The target was a bacterial phosphocarrier protein, and the binder was a nanobody. The site comprised a largely nonpolar helical surface with basic residues at one edge, together with the adjoining loops.

Target sequence: MIQKSVLIINKLGLHARAAAKLVSTASAFSSQLKIGKDGRMVDCKSIMSVMMLAASKGTELILTAEGSDEEAAVDAITDLIDRRFDEEE

Starting nanobody: QVQLQESGGGLVQPGGSLRLSCAASGFTIRDNLMSWVRQAPGEGREWVSSILISDDLIFYAKSVKGRFTIARDNVKNTLYLLMDSLKSDDTAVYYCAKTGIDSSPGFDSWGQGTQVTVSS

Predicted structure:
């Protein structure tokens, strides 16, 4: 199991497009993936749950992964977040 | 004025099929995340499926994956939910909802809903 802190750095945060990209990326992996804050952890493979986090720029979230591909999953999600979900800001 | 109008609900037997429609006006579905959400009697609302049309990303709840298909017609500005292999657990009011792709999370607008009843 991996637990890692990630920081939301894109201007709009986890709005619909960013949430969709996160879920699409997470869904490529077999590991159980959860993300959240303040004890509220949601399934990274559920777009509605991810959007409802309402994470804005500057929000620190906890990403957890458990499975055979857990390291690759964390790397892929972290990379997506660090690229600002491929948004220009 | 943003408006969503669902139709196509009805009474069907278990194993049956229905196609729901959601006619949208006042905005373009292509520029939004479009969702189907359902509410069974005495239950909270349950997300069913979403499509981010601009990016061709489609999502399904586990309970409907493989049985339901979300689709769209950008020319008619209409969202569809094709439901196959219906079960009594699918009995609910089905709502169409939108979320702006660059706006705050949550549903900006909802339709009035269409009743789907799967009776034994």
């Amino acid at each position: 199991m991996i637990q890692k802190s990630v920081l939301i750095i894109n201007k709009l945060g986890l709005h619909a497009r960013a949430a969709a990209k996160l879920v699409s990326t997470a869904s490529a992996f077999s590991s159980q993936l959860k993300i959240g804050k303040d004890g509220r952890m949601v399934d990274c493979k559920s777009i509605m749950s991810v959007m409802m986090l309402a994470a804005s720029k500057g929000t620190e979230l906890i990403l957890t992964a458990e499975g055979s591909d857990e390291e690759a999953a964390v790397d892929a999600i972290t990379d997506l977040i660090d690229r600002r979900f491929d948004e220009e800001e | 004025q943003v408006q969503l109008q669902e139709s196509g609900g009805g009474l069907v037997q278990p194993g049956g099929s229905l196609r729901l429609s959601c006619a949208a006006s006042g905005f373009t579905i292509r520029d939004n995340l479009m969702s189907w959400v359902r509410q069974a009697p005495g239950e909270g609302r349950e997300w069913v499926s979403s499509i981010l049309i601009s990016d061709d990303l489609i999502f399904y709840a586990k309970s409907v994956k493989g049985r339901f298909t979300i689709a769209r017609d950008n020319v008619k500005n209409t969202l569809y939910l094709l439901m196959d292999s219906l079960k009594s657990d699918d009995t609910a009011v089905y709502y169409c909802a939108k979320t702006g792709i660059d706006s705050s999370p949550g549903f900006d607008s909802w339709g009035q809903g269409t009743q789907v009843t799967v009776s034994s």

All structures and effects on binding were computed rather than measured, and may be mistaken. Numbering is sequential along each chain and follows no antibody scheme. Each mutant was made from, and compared with, the best design so far, called the working design.

The first mutant combined L33F and I101Y. In CDR1, Leu33 lay against target Ala16, Ile47 and Met51; in CDR3, Ile101 touched target Arg17 and hydrogen-bonded through its backbone to His15 and Arg17. With both applied, predicted binding was reduced. No reliable pose emerged, so neither larger ring could be singled out.

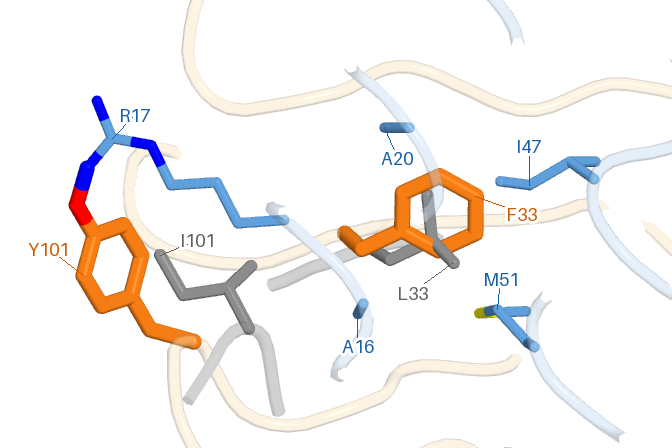
L33F and I101Y, with old side chains in gray, new ones in orange and target Ala16, Arg17, Ala20, Ile47 and Met51 in blue. These views use one predicted model apiece and draw its polar contacts as dashes; a bond that most other predictions lack is treated as absent in the text.

T99I replaced a CDR3 threonine that grazed target Ala16 and Met51. Weaker binding was computed. The complex was too uncertain for contacts to explain the loss.

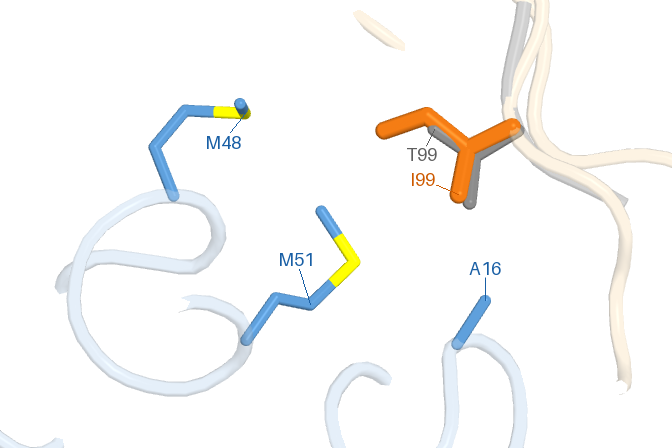
T99I with target Ala16, Met48 and Met51.

L52F and P105R altered CDR2 Leu52, which rested on target Arg17, and CDR3 Pro105, which met target Met51 and Ala54. Binding was expected to be poorer. The nanobody could not be placed with confidence, and either mutation might have been responsible.

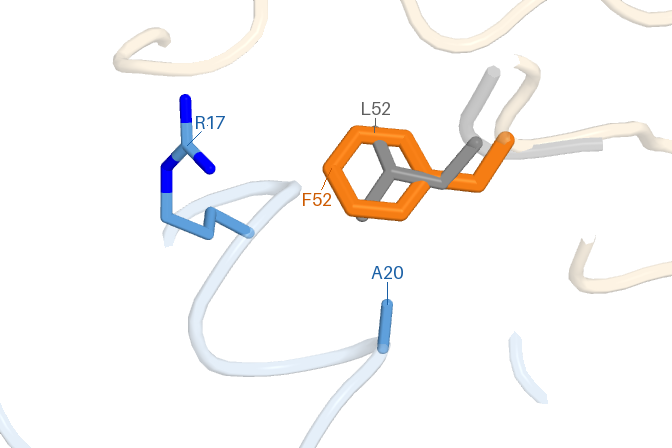
L52F with target Arg17 and Ala20.

D55E lengthened a CDR2 aspartate at the fringe of target Arg17 and Lys21. In the model the change seemed to do little, and it was not kept. Glu55 retained the charge and the same marginal contacts, although binder Asp102 gained a hydrogen bond to target His15.

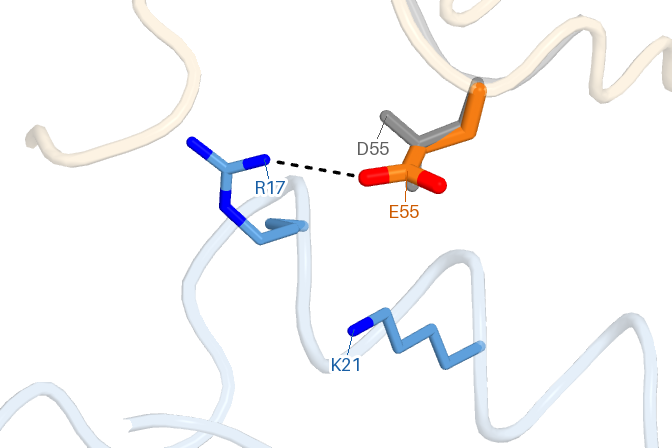
D55E with target Arg17 and Lys21.

S50N enlarged a CDR2 serine that just reached target Ile47. The predicted result was a loss relative to the working design. Asn50 only brushed target Ile47 and Met48, while binder Leu33 lost its packing on Ile47. A larger polar group may have fitted poorly beside this nonpolar patch.

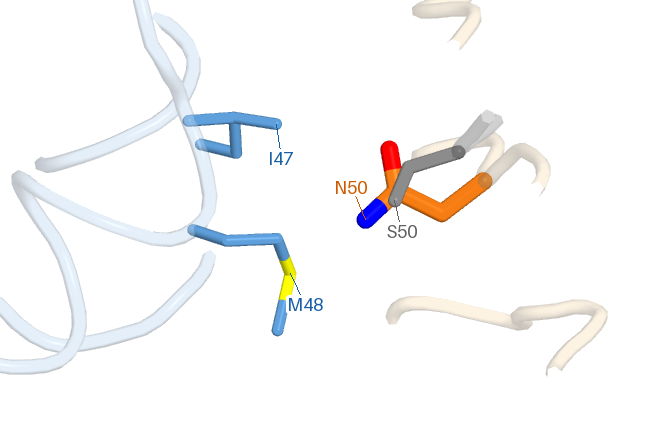
S50N with target Ile47 and Met48.

I101N and P105Q put amides in CDR3, where Ile101 engaged target His15 and Arg17, and Pro105 covered target Met51 and Ala54. The pair was predicted to benefit binding and entered the working design. Asn101 kept the backbone hydrogen bonds without packing on Arg17, and Gln105 only skimmed Met51. Binder Ser103 gained a backbone hydrogen bond with target Ala16, and binder Leu52 and Leu57 reached target Ala20 and Lys21, respectively, though Leu33 left target Ile47. The loops may have settled more favorably, but neither mutation could be credited alone.

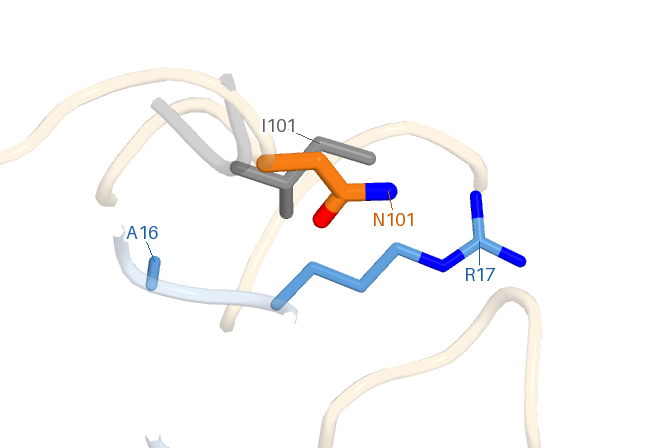
I101N with target Ala16 and Arg17.

T99Q changed the threonine in light contact with target Ala16 and Met51. With it applied, predicted binding was greatly reduced, and no dependable pose was found. Since both isoleucine and glutamine fared worse than threonine, space here may have been limited.

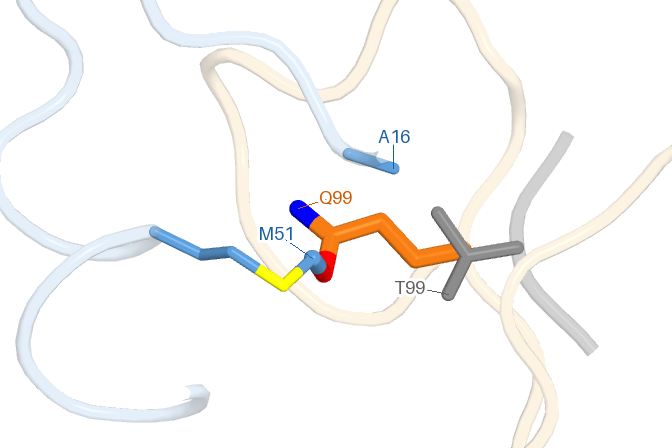
T99Q with target Ala16 and Met51.

L57V shortened a CDR2 leucine lying across target Ala20, Lys21 and Ser24. Much weaker binding was computed. Val57 kept only a glancing contact with Ser24, suggesting that valine, although nonpolar, lacked the reach to cover this helix.

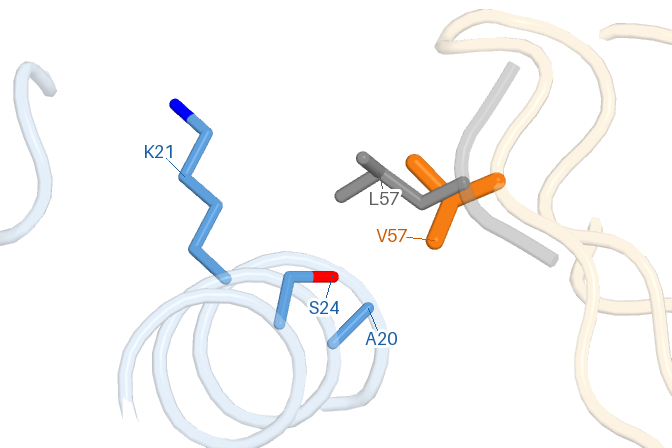
L57V with target Ala20, Lys21 and Ser24.

D102Y replaced a CDR3 aspartate that had initially formed a salt bridge with target Arg17 but now only leaned on target Leu12. Binding was expected to be better, and the mutation was retained. Tyr102 lay against target Leu12, His15 and Arg17, while binder Asn101 regained packing on Arg17 and added a backbone hydrogen bond with target Ala16. The broad ring probably covered the leucine and the flat histidine and arginine groups better than a short carboxylate could.

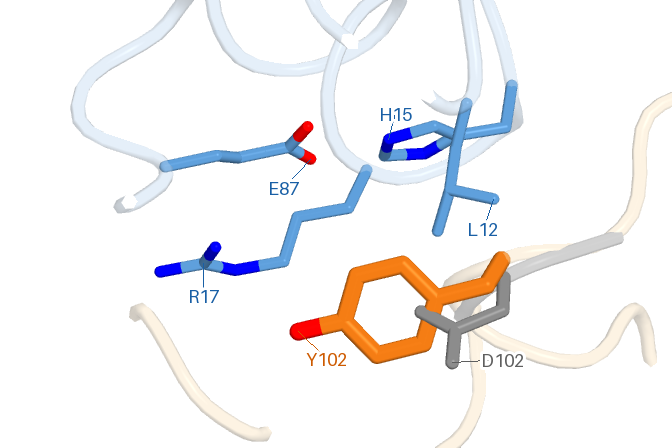
D102Y with target Leu12, His15, Arg17 and Glu87.

G100D added a side chain to a CDR3 glycine that scarcely met target Ala16. The change seemed to help predicted binding and was carried forward. Asp100 remained peripheral, but binder Thr99 now packed against Ala16. The aspartate's own contacts did not explain the gain; replacing a flexible glycine may have steadied the loop.

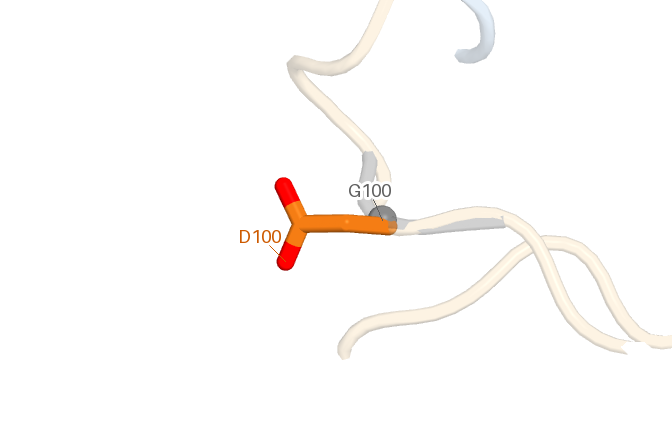
G100D, with no target residue near enough to be drawn.

F59L and Y102W changed CDR2 Phe59, seated on target Ala20, Val23, Ser24 and Ile47, and Tyr102, on target Leu12, His15 and Arg17. The computed result was near parity with the working design, which was left unchanged. Both new residues kept the same partners. Binder Leu33 and framework Trp47 gained packing while Thr99 and Asn101 lost some, so the effects may have offset one another.

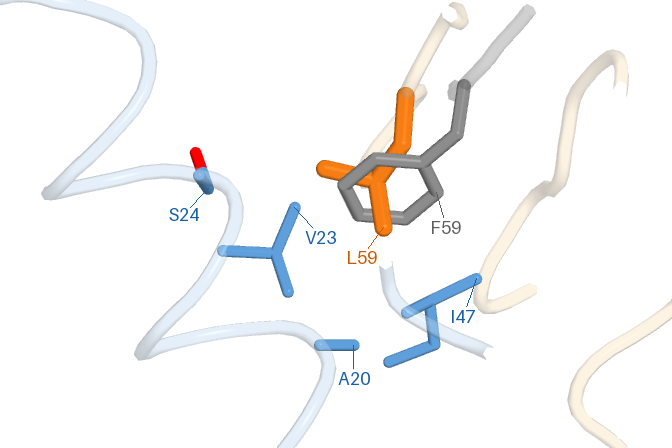
F59L with target Ala20, Val23, Ser24 and Ile47.

S54Q and F59T altered CDR2 at Ser54, which grazed target Arg17, and at Phe59, which spanned target Ala20, Val23, Ser24 and Ile47. The pair was predicted to be detrimental to binding. Gln54 made no lasting contact, Thr59 no longer covered Ala20 or Ile47, and binder Asn101 lost its hydrogen bonds to target His15 and Ala16. These losses apparently outweighed new packing by binder Leu33 and Trp47. Threonine may have been too small and polar, though it was not tested alone.

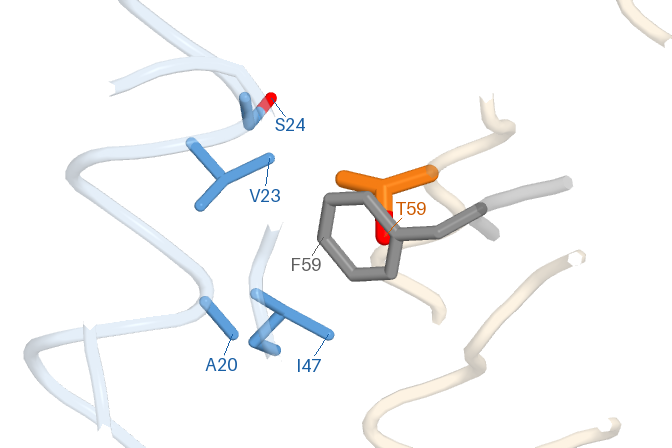
F59T with target Ala20, Val23, Ser24 and Ile47.

N101W replaced the asparagine that rested on target Arg17 and bonded through its backbone to His15, Ala16 and Arg17. With it applied, modelled binding fell sharply. Trp101 kept those bonds and lay against target Leu12, His15 and Arg17, and binder Ser54 gained a hydrogen bond to Arg17. However, binder Tyr102 came away from Leu12 and His15, and Thr99 from Ala16. The indole probably competed with the neighboring tyrosine for the same surface.

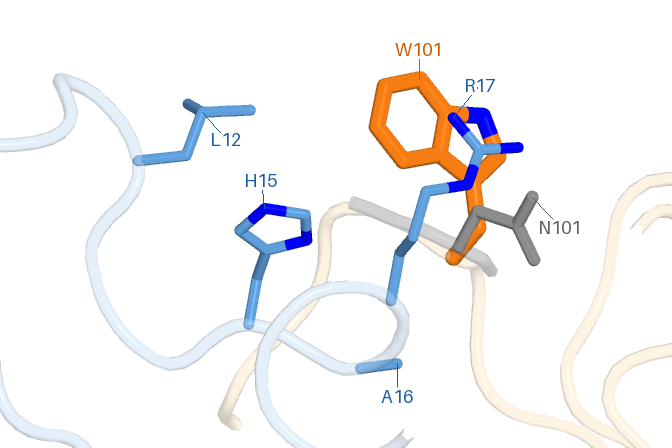
N101W with target Leu12, His15, Ala16 and Arg17.

S35P and G106Y changed CDR1 Ser35, in faint contact with target Met48, and CDR3 Gly106, which had no consistent target partner. Far weaker binding was computed, with no reliable pose to explain it. Either introducing proline or removing glycine could have strained the backbone.

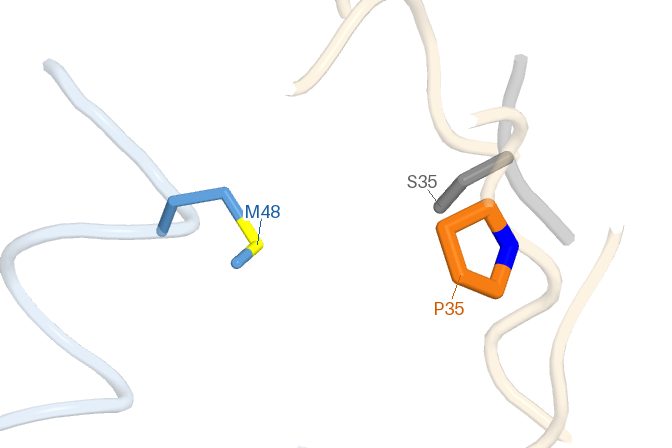
S35P with target Met48.

L57S put serine in place of the leucine on target Ala20, Lys21 and Ser24. Binding was expected to be much poorer. Ser57 hardly reached Ser24, and target Arg17 lost both its packing with binder Asn101 and a salt bridge that binder Asp55 had by then formed. As with valine, a shorter side chain probably left the helix uncovered.

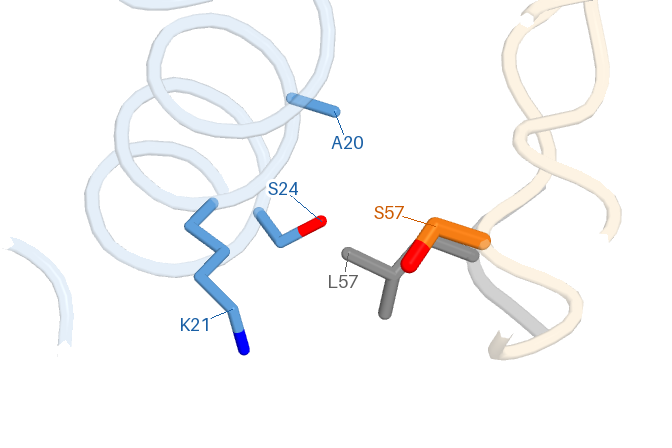
L57S with target Ala20, Lys21 and Ser24.

F59W and S103N enlarged Phe59, on target Ala20, Val23, Ser24 and Ile47, and CDR3 Ser103, whose backbone bonded to that of target Ala16. The predicted result was a large loss relative to the working design. Asn103 kept the bond, but Trp59 lost Ser24, binder Leu57 lost target Ala20 and Lys21, and binder Tyr102 lost target Arg17. Either larger residue may have displaced its neighbors.

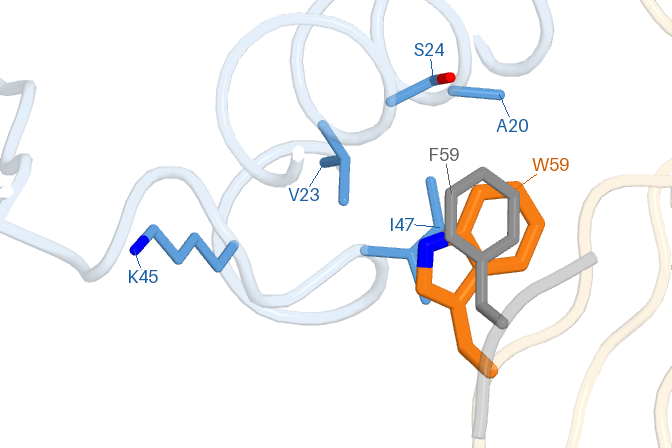
F59W with target Ala20, Val23, Ser24, Lys45 and Ile47.

The best design overall carried G100D, I101N, D102Y and P105Q. Its interface was confidently modelled, and it was predicted to bind far better than the starting nanobody.

Final nanobody: QVQLQESGGGLVQPGGSLRLSCAASGFTIRDNLMSWVRQAPGEGREWVSSILISDDLIFYAKSVKGRFTIARDNVKNTLYLLMDSLKSDDTAVYYCAKTDNYSSQGFDSWGQGTQVTVSS

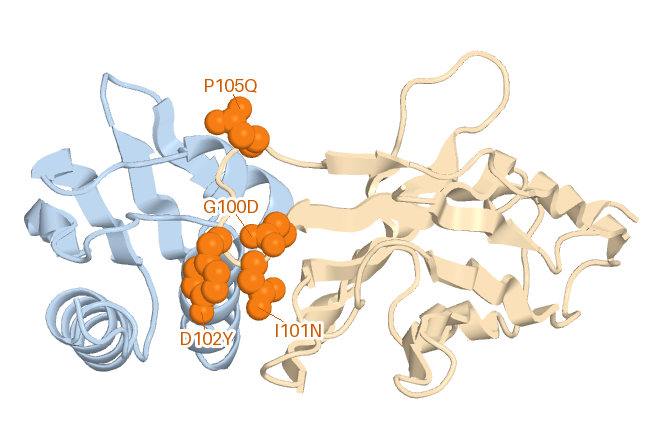
The final complex, with the target in pale blue, the binder in pale orange and side chains that differ from the start as orange spheres.

For this target, the predictions favored a CDR3 whose backbone, at positions 101 and 103, hydrogen-bonded along target His15 to Arg17. They preferred an aromatic ring at 102 over target Leu12, His15 and Arg17, a modest side chain at 101, and aspartate over glycine at 100. In CDR2 they favored leucine's reach at 57 and a medium-sized nonpolar residue at 59, phenylalanine or possibly leucine. Binder Leu52 and Asp55 met target Arg17, while binder Leu33, Trp47 and Phe107 covered the nonpolar patch of target Ile47, Met48 and Met51. The predictions disfavored shortening residue 57, enlarging Thr99 or Ser50, and placing tryptophan at 101, where added bulk appeared to cost neighboring residues their contacts.